Q: The target is TsaB, the dimerization subunit of the bacterial tRNA threonylcarbamoyltransferase complex: MILTIRTDKPESEIGLFDSHTKVAYQSWYAHRQLAETIHHRISIILEDNNKTLGDISGIVVYKGPGSFTGLRIGMSVANALAYSMDVPIVAQSGADWTGKGIDALQNGQNENSITPEYGSAANITKPRK

The starting design is an 80-residue minibinder: QFSSKEWIKFIFKSARQLATDLLEEYKEIKDGDEDEAEDLRELAKAAVSFMEELARRSSDSPEAEEIKNLAKELKKQFGL

In silico complex, binder last:
């Protein structure tokens, strides 16, 4: 199963994919409670589909544009999961980010750890000056 | 569920990863962009809230004391 994570807005999203087939999807209003809620949401989507953490074979993360704090939390959680389960991780943007990410994982790509760059798509907050 | 060893390992790693990333980035930008420093401070507040709740909910775990101390370090470094 591929786990997808998108945390660019107050409403966060996770999905489970079997190859390119969306098996499950969940969204919730995380606003200021993303770090406290995301782990429980991952456990629910796995449990509801009779899966465990060990069934995750790869991770796709939405890298932006969007909320700096939301994207950072989502990336840190995804990086920790990739490390803990020893699975590949990739970051993508754009409307087809899940499909592109699954293609990348199927092609053997692994970014190992997702990091934002200042002035990148992951950091869309304009300087206030 | 949440009480399995795999879940505990994952959640504590998430907390550690977030704290480590924040401390490293703050050192790199503290001289420069005030807007970025404020964004990191907001993230640090969210991280501390998560870590303190995690330590409270997992008080019998050996990792709980480590995460509680790391939350204190974040508070100190970010002036929270």
């Amino acid at each position: 199963m591929i786990l997808t994570i998108r945390t660019d807005k107050p409403e966060s999203e996770i999905g489970l994919f079997d190859s390119h087939t969306k098996v499950a999807y969940q969204s919730w209003y995380a606003h200021r409670q993303l770090a406290e809620t995301i782990h429980h949401r991952i456990s629910i989507i796995l449990e509801d589909n009779n899966k465990t953490l060990g069934d995750i074979s790869g991770i796709v993360v939405y890298k932006g544009p969007g909320s700096f704090t939301g994207l950072r939390i989502g990336m840190s959680v995804a990086n920790a999961l990739a490390y803990s389960m020893d699975v590949p991780i990739v970051a993508q943007s754009g409307a087809d980010w899940t499909g592109k990410g699954i293609d990348a994982l199927q092609n053997g790509q692994n970014e190992n750890s997702i990091t934002p760059e200042y002035g990148s798509a992951a950091n869309i907050t304009k300087p206030r000056k | 569920q949440f009480s399995s060893k795999e879940w505990i390992k994952f959640i504590f790693k998430s907390a550690r990863q977030l704290a480590t990333d924040l401390l490293e980035e703050y050192k790199e930008i503290k001289d420069g962009d005030e807007d970025e420093a404020e964004d990191l401070r907001e993230l640090a507040k969210a991280a501390v809230s998560f870590m303190e709740e995690l330590a409270r909910r997992s008080s019998d775990s050996p990792e709980a004391e480590e995460i509680k101390n790391l939350a204190k370090e974040l508070k100190k470094q970010f002036g929270l």

Where do they meet?

A: Along a mostly helical surface of the target. The binder's first helix puts W7 and F10 against a largely hydrophobic patch that includes target H39, I42 and L53. Its second helix sets D39 and L40 against target F68, L43 against target T69, R72 and I73, and F50 against target A35 and H39. All structures and binding outcomes here are computed predictions, not measurements. Each design is built on and compared with the best so far, called the template.

Q: Can you tell me whether F to L at position 10, E to D at position 42 and A to P at position 46 damage the interface?

A: Yes, binding likely suffers. The binder can no longer be placed reliably, so its new contacts are unknown. Losing the F10 ring from the hydrophobic patch could hurt, as could a proline inside helix 2, but the effects can't be separated.

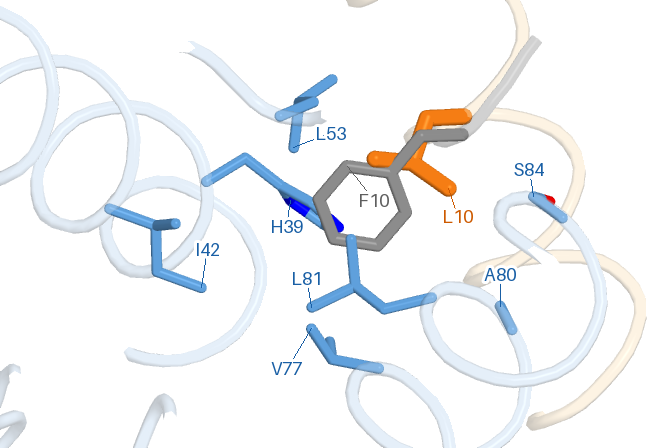
F to L at position 10, with the old side chain gray, the new one orange, and target residues including H39, L53 and L81 blue. Throughout, dashed lines are the polar contacts of just the one model drawn; the text counts only contacts that most of the models share.

Q: Assess whether E to K at position 28 damages binding.

A: It doesn't; predicted binding improves, and this becomes the template. Neither side chain at this helix 1 position keeps contact with the target, so local contacts don't explain the gain. The binder shifts, with its F10 leaving target I42 and reaching S84 and M85.

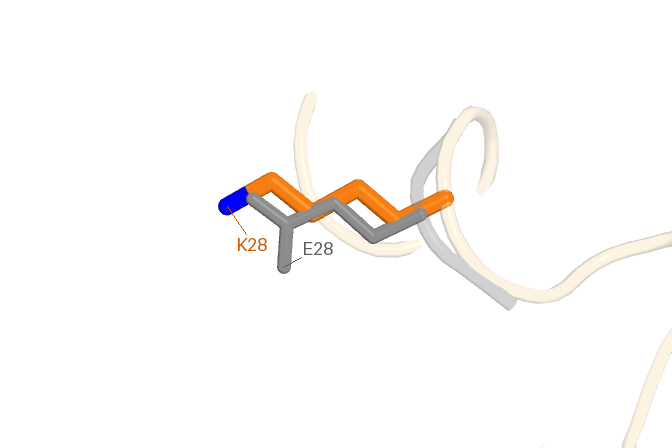
E to K at position 28, with no target residue near enough to draw.

Q: Is the design with F to I at position 10 worse at binding than the template?

A: Yes, it is predicted to be far worse. I10 still touches target L53, S84 and M85, but loses H39, L81 and the backbone hydrogen bond to S84. The shorter, branched side chain probably can't span the patch as the ring does.

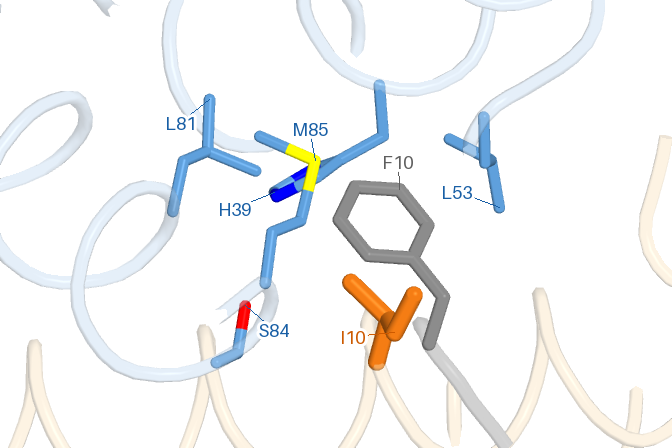
F to I at position 10, among target H39, L53, L81, S84 and M85.

Q: With A to L at position 46, does the design bind less well?

A: Yes, less well in the prediction. This helix 2 residue trades target E36 for R32 and T69. The binder moves, and its F10 exchanges target S84 and M85 for I42 and V77. Accommodating leucine may cost more than it returns on this template.

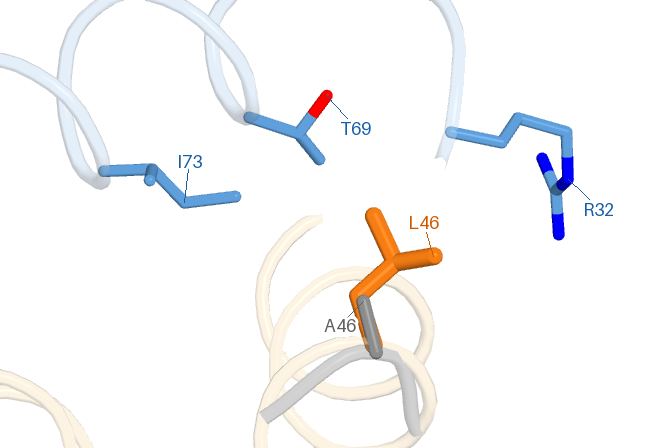
A to L at position 46, beside target R32, T69 and I73.

Q: After F to M at position 10 and E to W at position 36, does binding go down?

A: Yes, it is expected to fall. M10 loses target L81 and the backbone hydrogen bond to target S84. On helix 2, binder E36 forms a salt bridge with target R72, whereas tryptophan only rests against it. Either loss could be responsible.

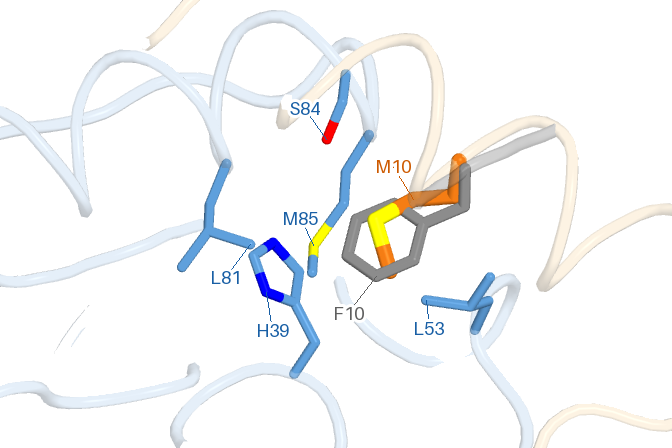
F to M at position 10, among target H39, L53, L81, S84 and M85.

Q: Do F to M at position 2, E to R at position 36 and F to E at position 50 damage the interface?

A: Yes, binding likely suffers badly. In a shifted pose, loop residue M2 only grazes target S43, and R36 touches target F68 instead of pairing with R72. E50 keeps target A35 but loses target E36 and H39. Both new charges could meet like charges on the target, though neither is tested alone.

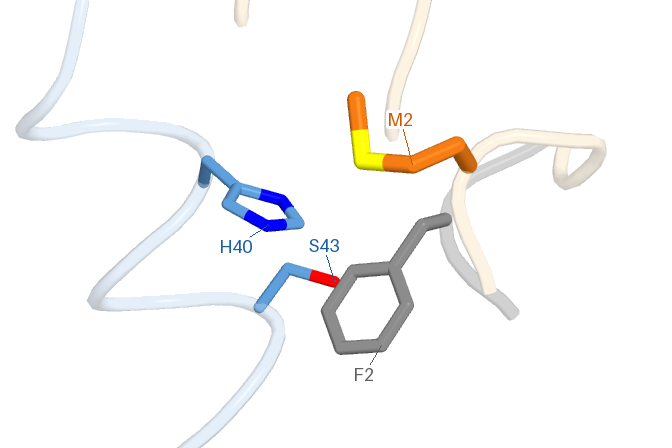
F to M at position 2, near target H40 and S43.

Q: Assess whether D to F at position 33 and F to I at position 50 damage binding.

A: They don't; predicted binding is about level, and the template stays. Loop position 33, previously free, now lies against target Y118 and G119. However, I50 loses target H39, and binder E25 loses its salt bridge to target R72. Gains and losses may cancel.

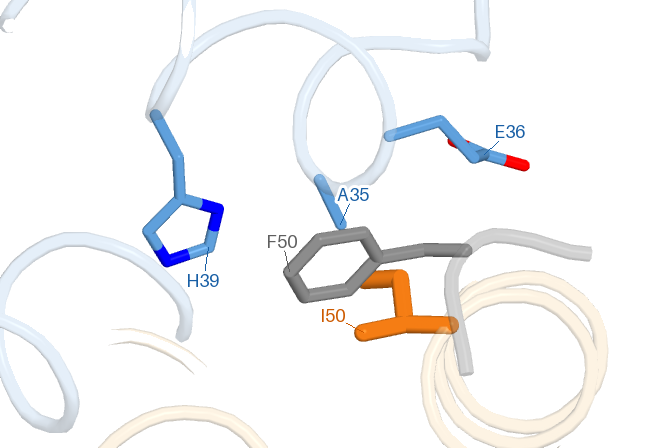
F to I at position 50, beside target A35, E36 and H39.

Q: Is the design with E to L at position 6, S to T at position 14 and E to R at position 25 a worse binder?

A: No, it is predicted to be better, and all three helix 1 edits join the template. Where E6 only brushes target L53, L6 settles against L53 and M85, a plausible hydrophobic match. T14 keeps serine's hydrogen bond to target H39 and adds V77, perhaps through its extra methyl group. R25 meets target Y118, although like charges replace the salt bridge with target R72. The pose also shifts, and no single edit can take the credit.

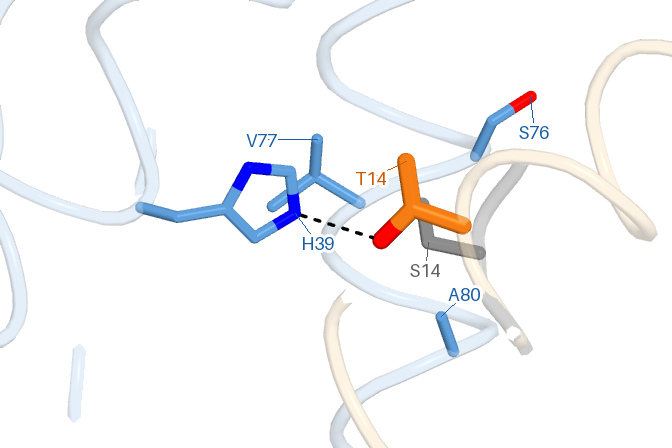
S to T at position 14, near target H39, S76, V77 and A80.

Q: Does D to K at position 39 make the design bind less well?

A: Yes, far less well by prediction. Binder D39, on helix 2, lies against target F68, and with lysine no reliable arrangement emerges. The reversed charge may be unwelcome near the target's basic residues, but there are no new contacts to confirm that.

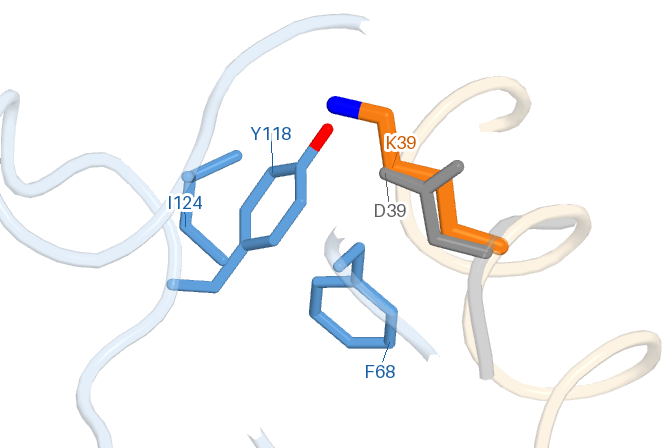
D to K at position 39, with target F68, Y118 and I124.

Q: After Q to F at position 17 and F to Y at position 50, does binding drop?

A: Yes, modelled binding drops. On helix 1, F17 keeps target S76 and A80 and adds N79 and Y83. Y50, however, loses target H39 and a backbone hydrogen bond to target E36. The added hydroxyl may fit poorly, though either edit could be at fault.

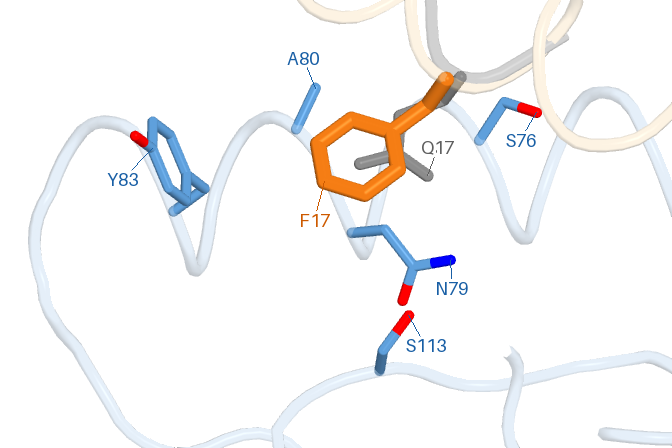
Q to F at position 17, beside target S76, N79, A80 and Y83.

Q: Can you tell me whether E to T at position 24 and A to L at position 46 damage the interface?

A: No, they likely benefit binding, and both enter the template. Position 24, on helix 1, makes no lasting contact either way. Binder A46 only skims the target, while L46 sits against target R32, T69 and I73. Since the same leucine is unfavorable on an earlier template, it may depend on the current pose, or T24 may supply the gain.

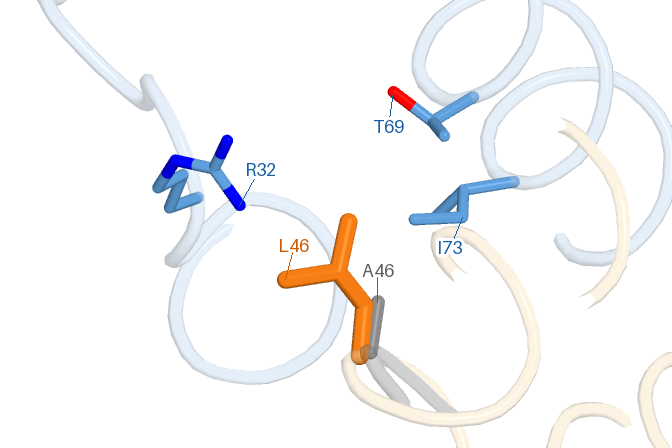
A to L at position 46, with target R32, T69 and I73.

Q: Assess whether F to I at position 10, Q to F at position 17 and A to L at position 55 damage binding.

A: They don't; computed binding is roughly stable, and the template is unchanged. I10 gains target S84 but gives up H39, I42, V77 and A80. F17 adds target A80 and Y83, and position 55, on helix 2, stays off the interface. The new ring at 17 may compensate for the one lost at 10.

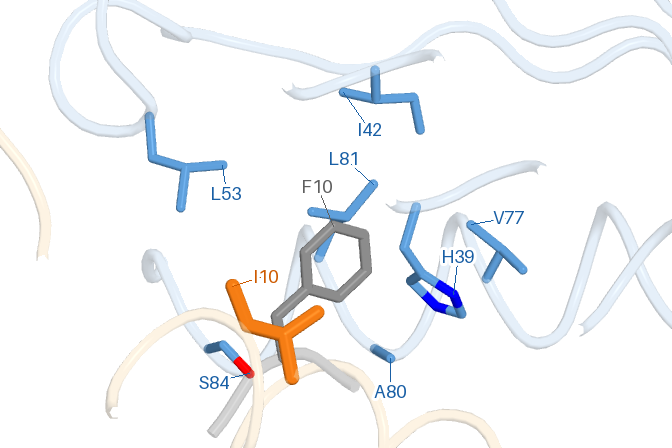
F to I at position 10, among target residues including H39, L53, L81 and S84.

Q: Is the design with S to R at position 49 worse than the template?

A: No, it is predicted to be about equivalent, and isn't carried forward. On helix 2, serine's hydrogen bond to target E36 becomes a salt bridge, plus a hydrogen bond to the backbone of target R32. The cost of ordering and desolvating arginine may offset these bonds.

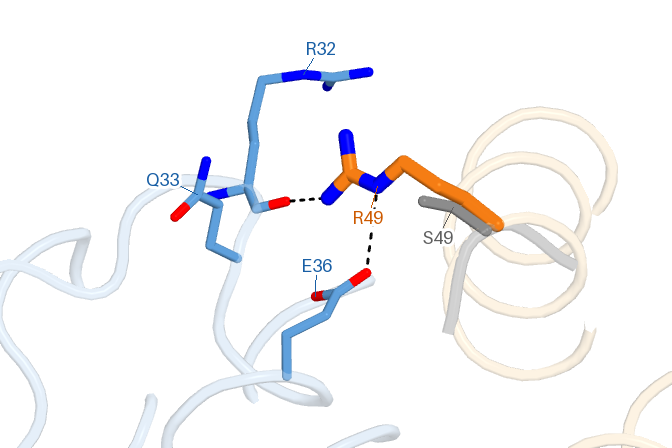
S to R at position 49, near target R32, Q33 and E36.

Q: With L to W at position 6, I to L at position 11 and T to R at position 14, does the design bind less well?

A: Yes, it is expected to bind much less well. In the template, L6 touches target M85, I11 and T14 touch target H39, and T14 also reaches V77. The edited binder finds no dependable placement. Bulky tryptophan and arginine may crowd this face of helix 1.

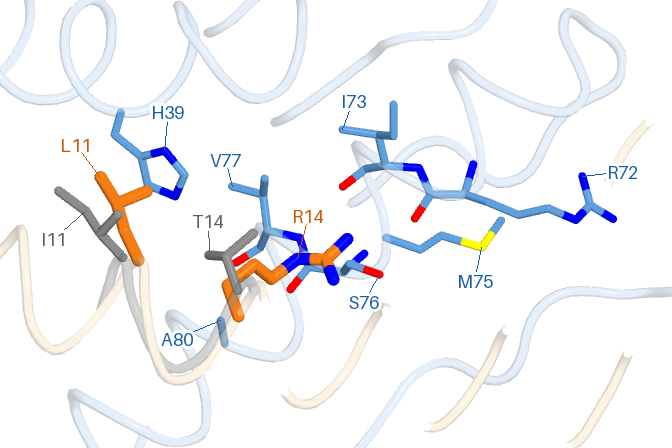
T to R at position 14 and I to L at position 11, with target residues including H39, S76 and V77.

Q: After T to I at position 20, E to D at position 42 and S to A at position 61, does binding go down?

A: Yes, predicted binding falls sharply. Positions 20, in helix 1, and 61, in a loop, have no lasting contacts before or after, and D42 loses only faint ones with target R32 and T69. Elsewhere, binder K9, F10 and K13 lose packing against target S84, I42 and A80, respectively. The edited residues' own contacts don't explain so large a fall.

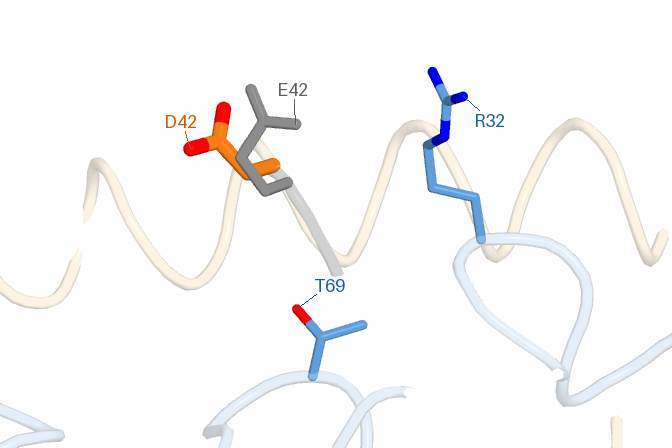
E to D at position 42, near target R32 and T69.

Q: Do Q to R at position 1, L to M at position 6 and L to N at position 40 damage the interface?

A: Yes, binding likely suffers. Position 1 stays free, and M6 adds target L53 to M85. N40 swaps contact with target F68 for a hydrogen bond to R72, while binder D39 and L43 also leave F68. Uncovering that hydrophobic ring is a plausible cause.

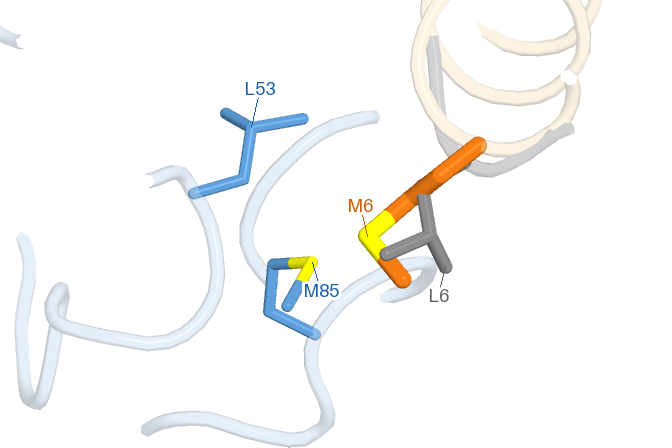
L to M at position 6, beside target L53 and M85.

Q: Assess whether K to H at position 9, F to Y at position 10 and L to F at position 43 damage binding.

A: They do; modelled binding suffers greatly. On helix 1, H9 loses lysine's hydrogen bond to the backbone of target S84. Y10 gains one to target H39 but loses I42, L53 and V77, and F43 loses target F68. A hydroxyl may suit the hydrophobic patch poorly, but all three edits remove contacts.

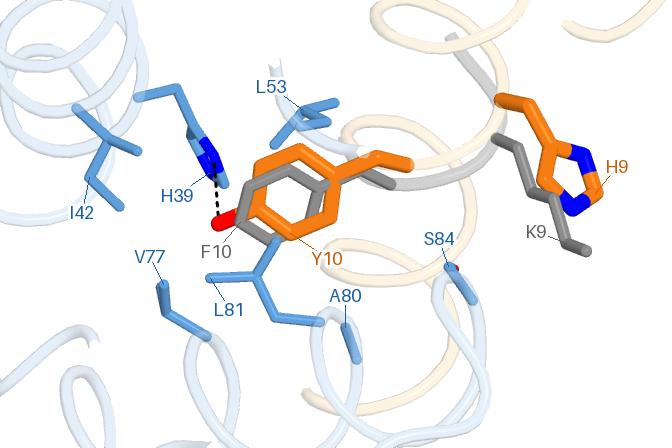
F to Y at position 10 and K to H at position 9, with target residues including H39, L81 and S84.

Q: Is the design with F to L at position 10 alone worse than the template?

A: Yes, it is predicted to be far worse. L10 retains target H39, L53, A80 and L81 but no longer reaches I42 or V77. Hydrophobicity alone seems insufficient here without the ring's reach and shape.

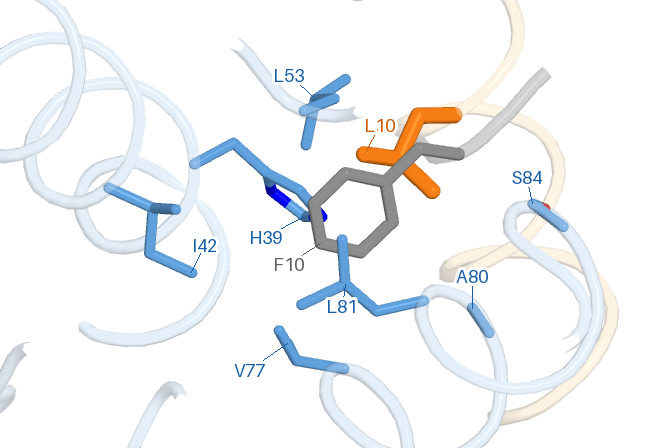
F to L at position 10, among target residues including H39, I42, L53 and V77.

Q: Which design is best overall?

A: The one carrying E to L at position 6, S to T at position 14, E to T at position 24, E to R at position 25, E to K at position 28 and A to L at position 46. Its interface is confidently modelled, and it is predicted to bind far better than the start.

Its sequence is: QFSSKLWIKFIFKTARQLATDLLTRYKKIKDGDEDEAEDLRELAKLAVSFMEELARRSSDSPEAEEIKNLAKELKKQFGL

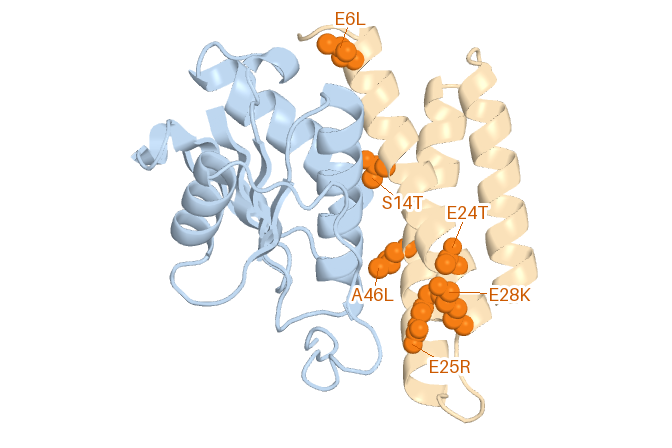
The whole final complex, with the target pale blue, the binder pale orange and side chains that differ from the start as orange spheres.

Q: What does this target want from a binder?

A: On helix 1, the predictions favor phenylalanine at position 10, spanning target H39, I42, L53, V77, A80 and L81, with binder W7 alongside. The best design adds a hydrophobic residue at 6 for target M85 and a small hydrogen-bonding one at 14 for target H39, though these are only favored as part of a group. Lysine at 28 is preferred to glutamate despite making no lasting contact.

On helix 2, they favor aspartate at 39, which touches target F68 and pairs with K126 in the best design, and leucines at 40 and 43 covering F68. Leucine at 46 depends on context. Position 50 seems to suit a nonpolar side chain, while 49 accepts serine or arginine as a partner for target E36.

They argue most clearly against lysine at 39 and against shrinking F10 on its own. Combined edits also caution against bulky residues at 6 and 14, proline at 46, and polar replacements at 40 or 50.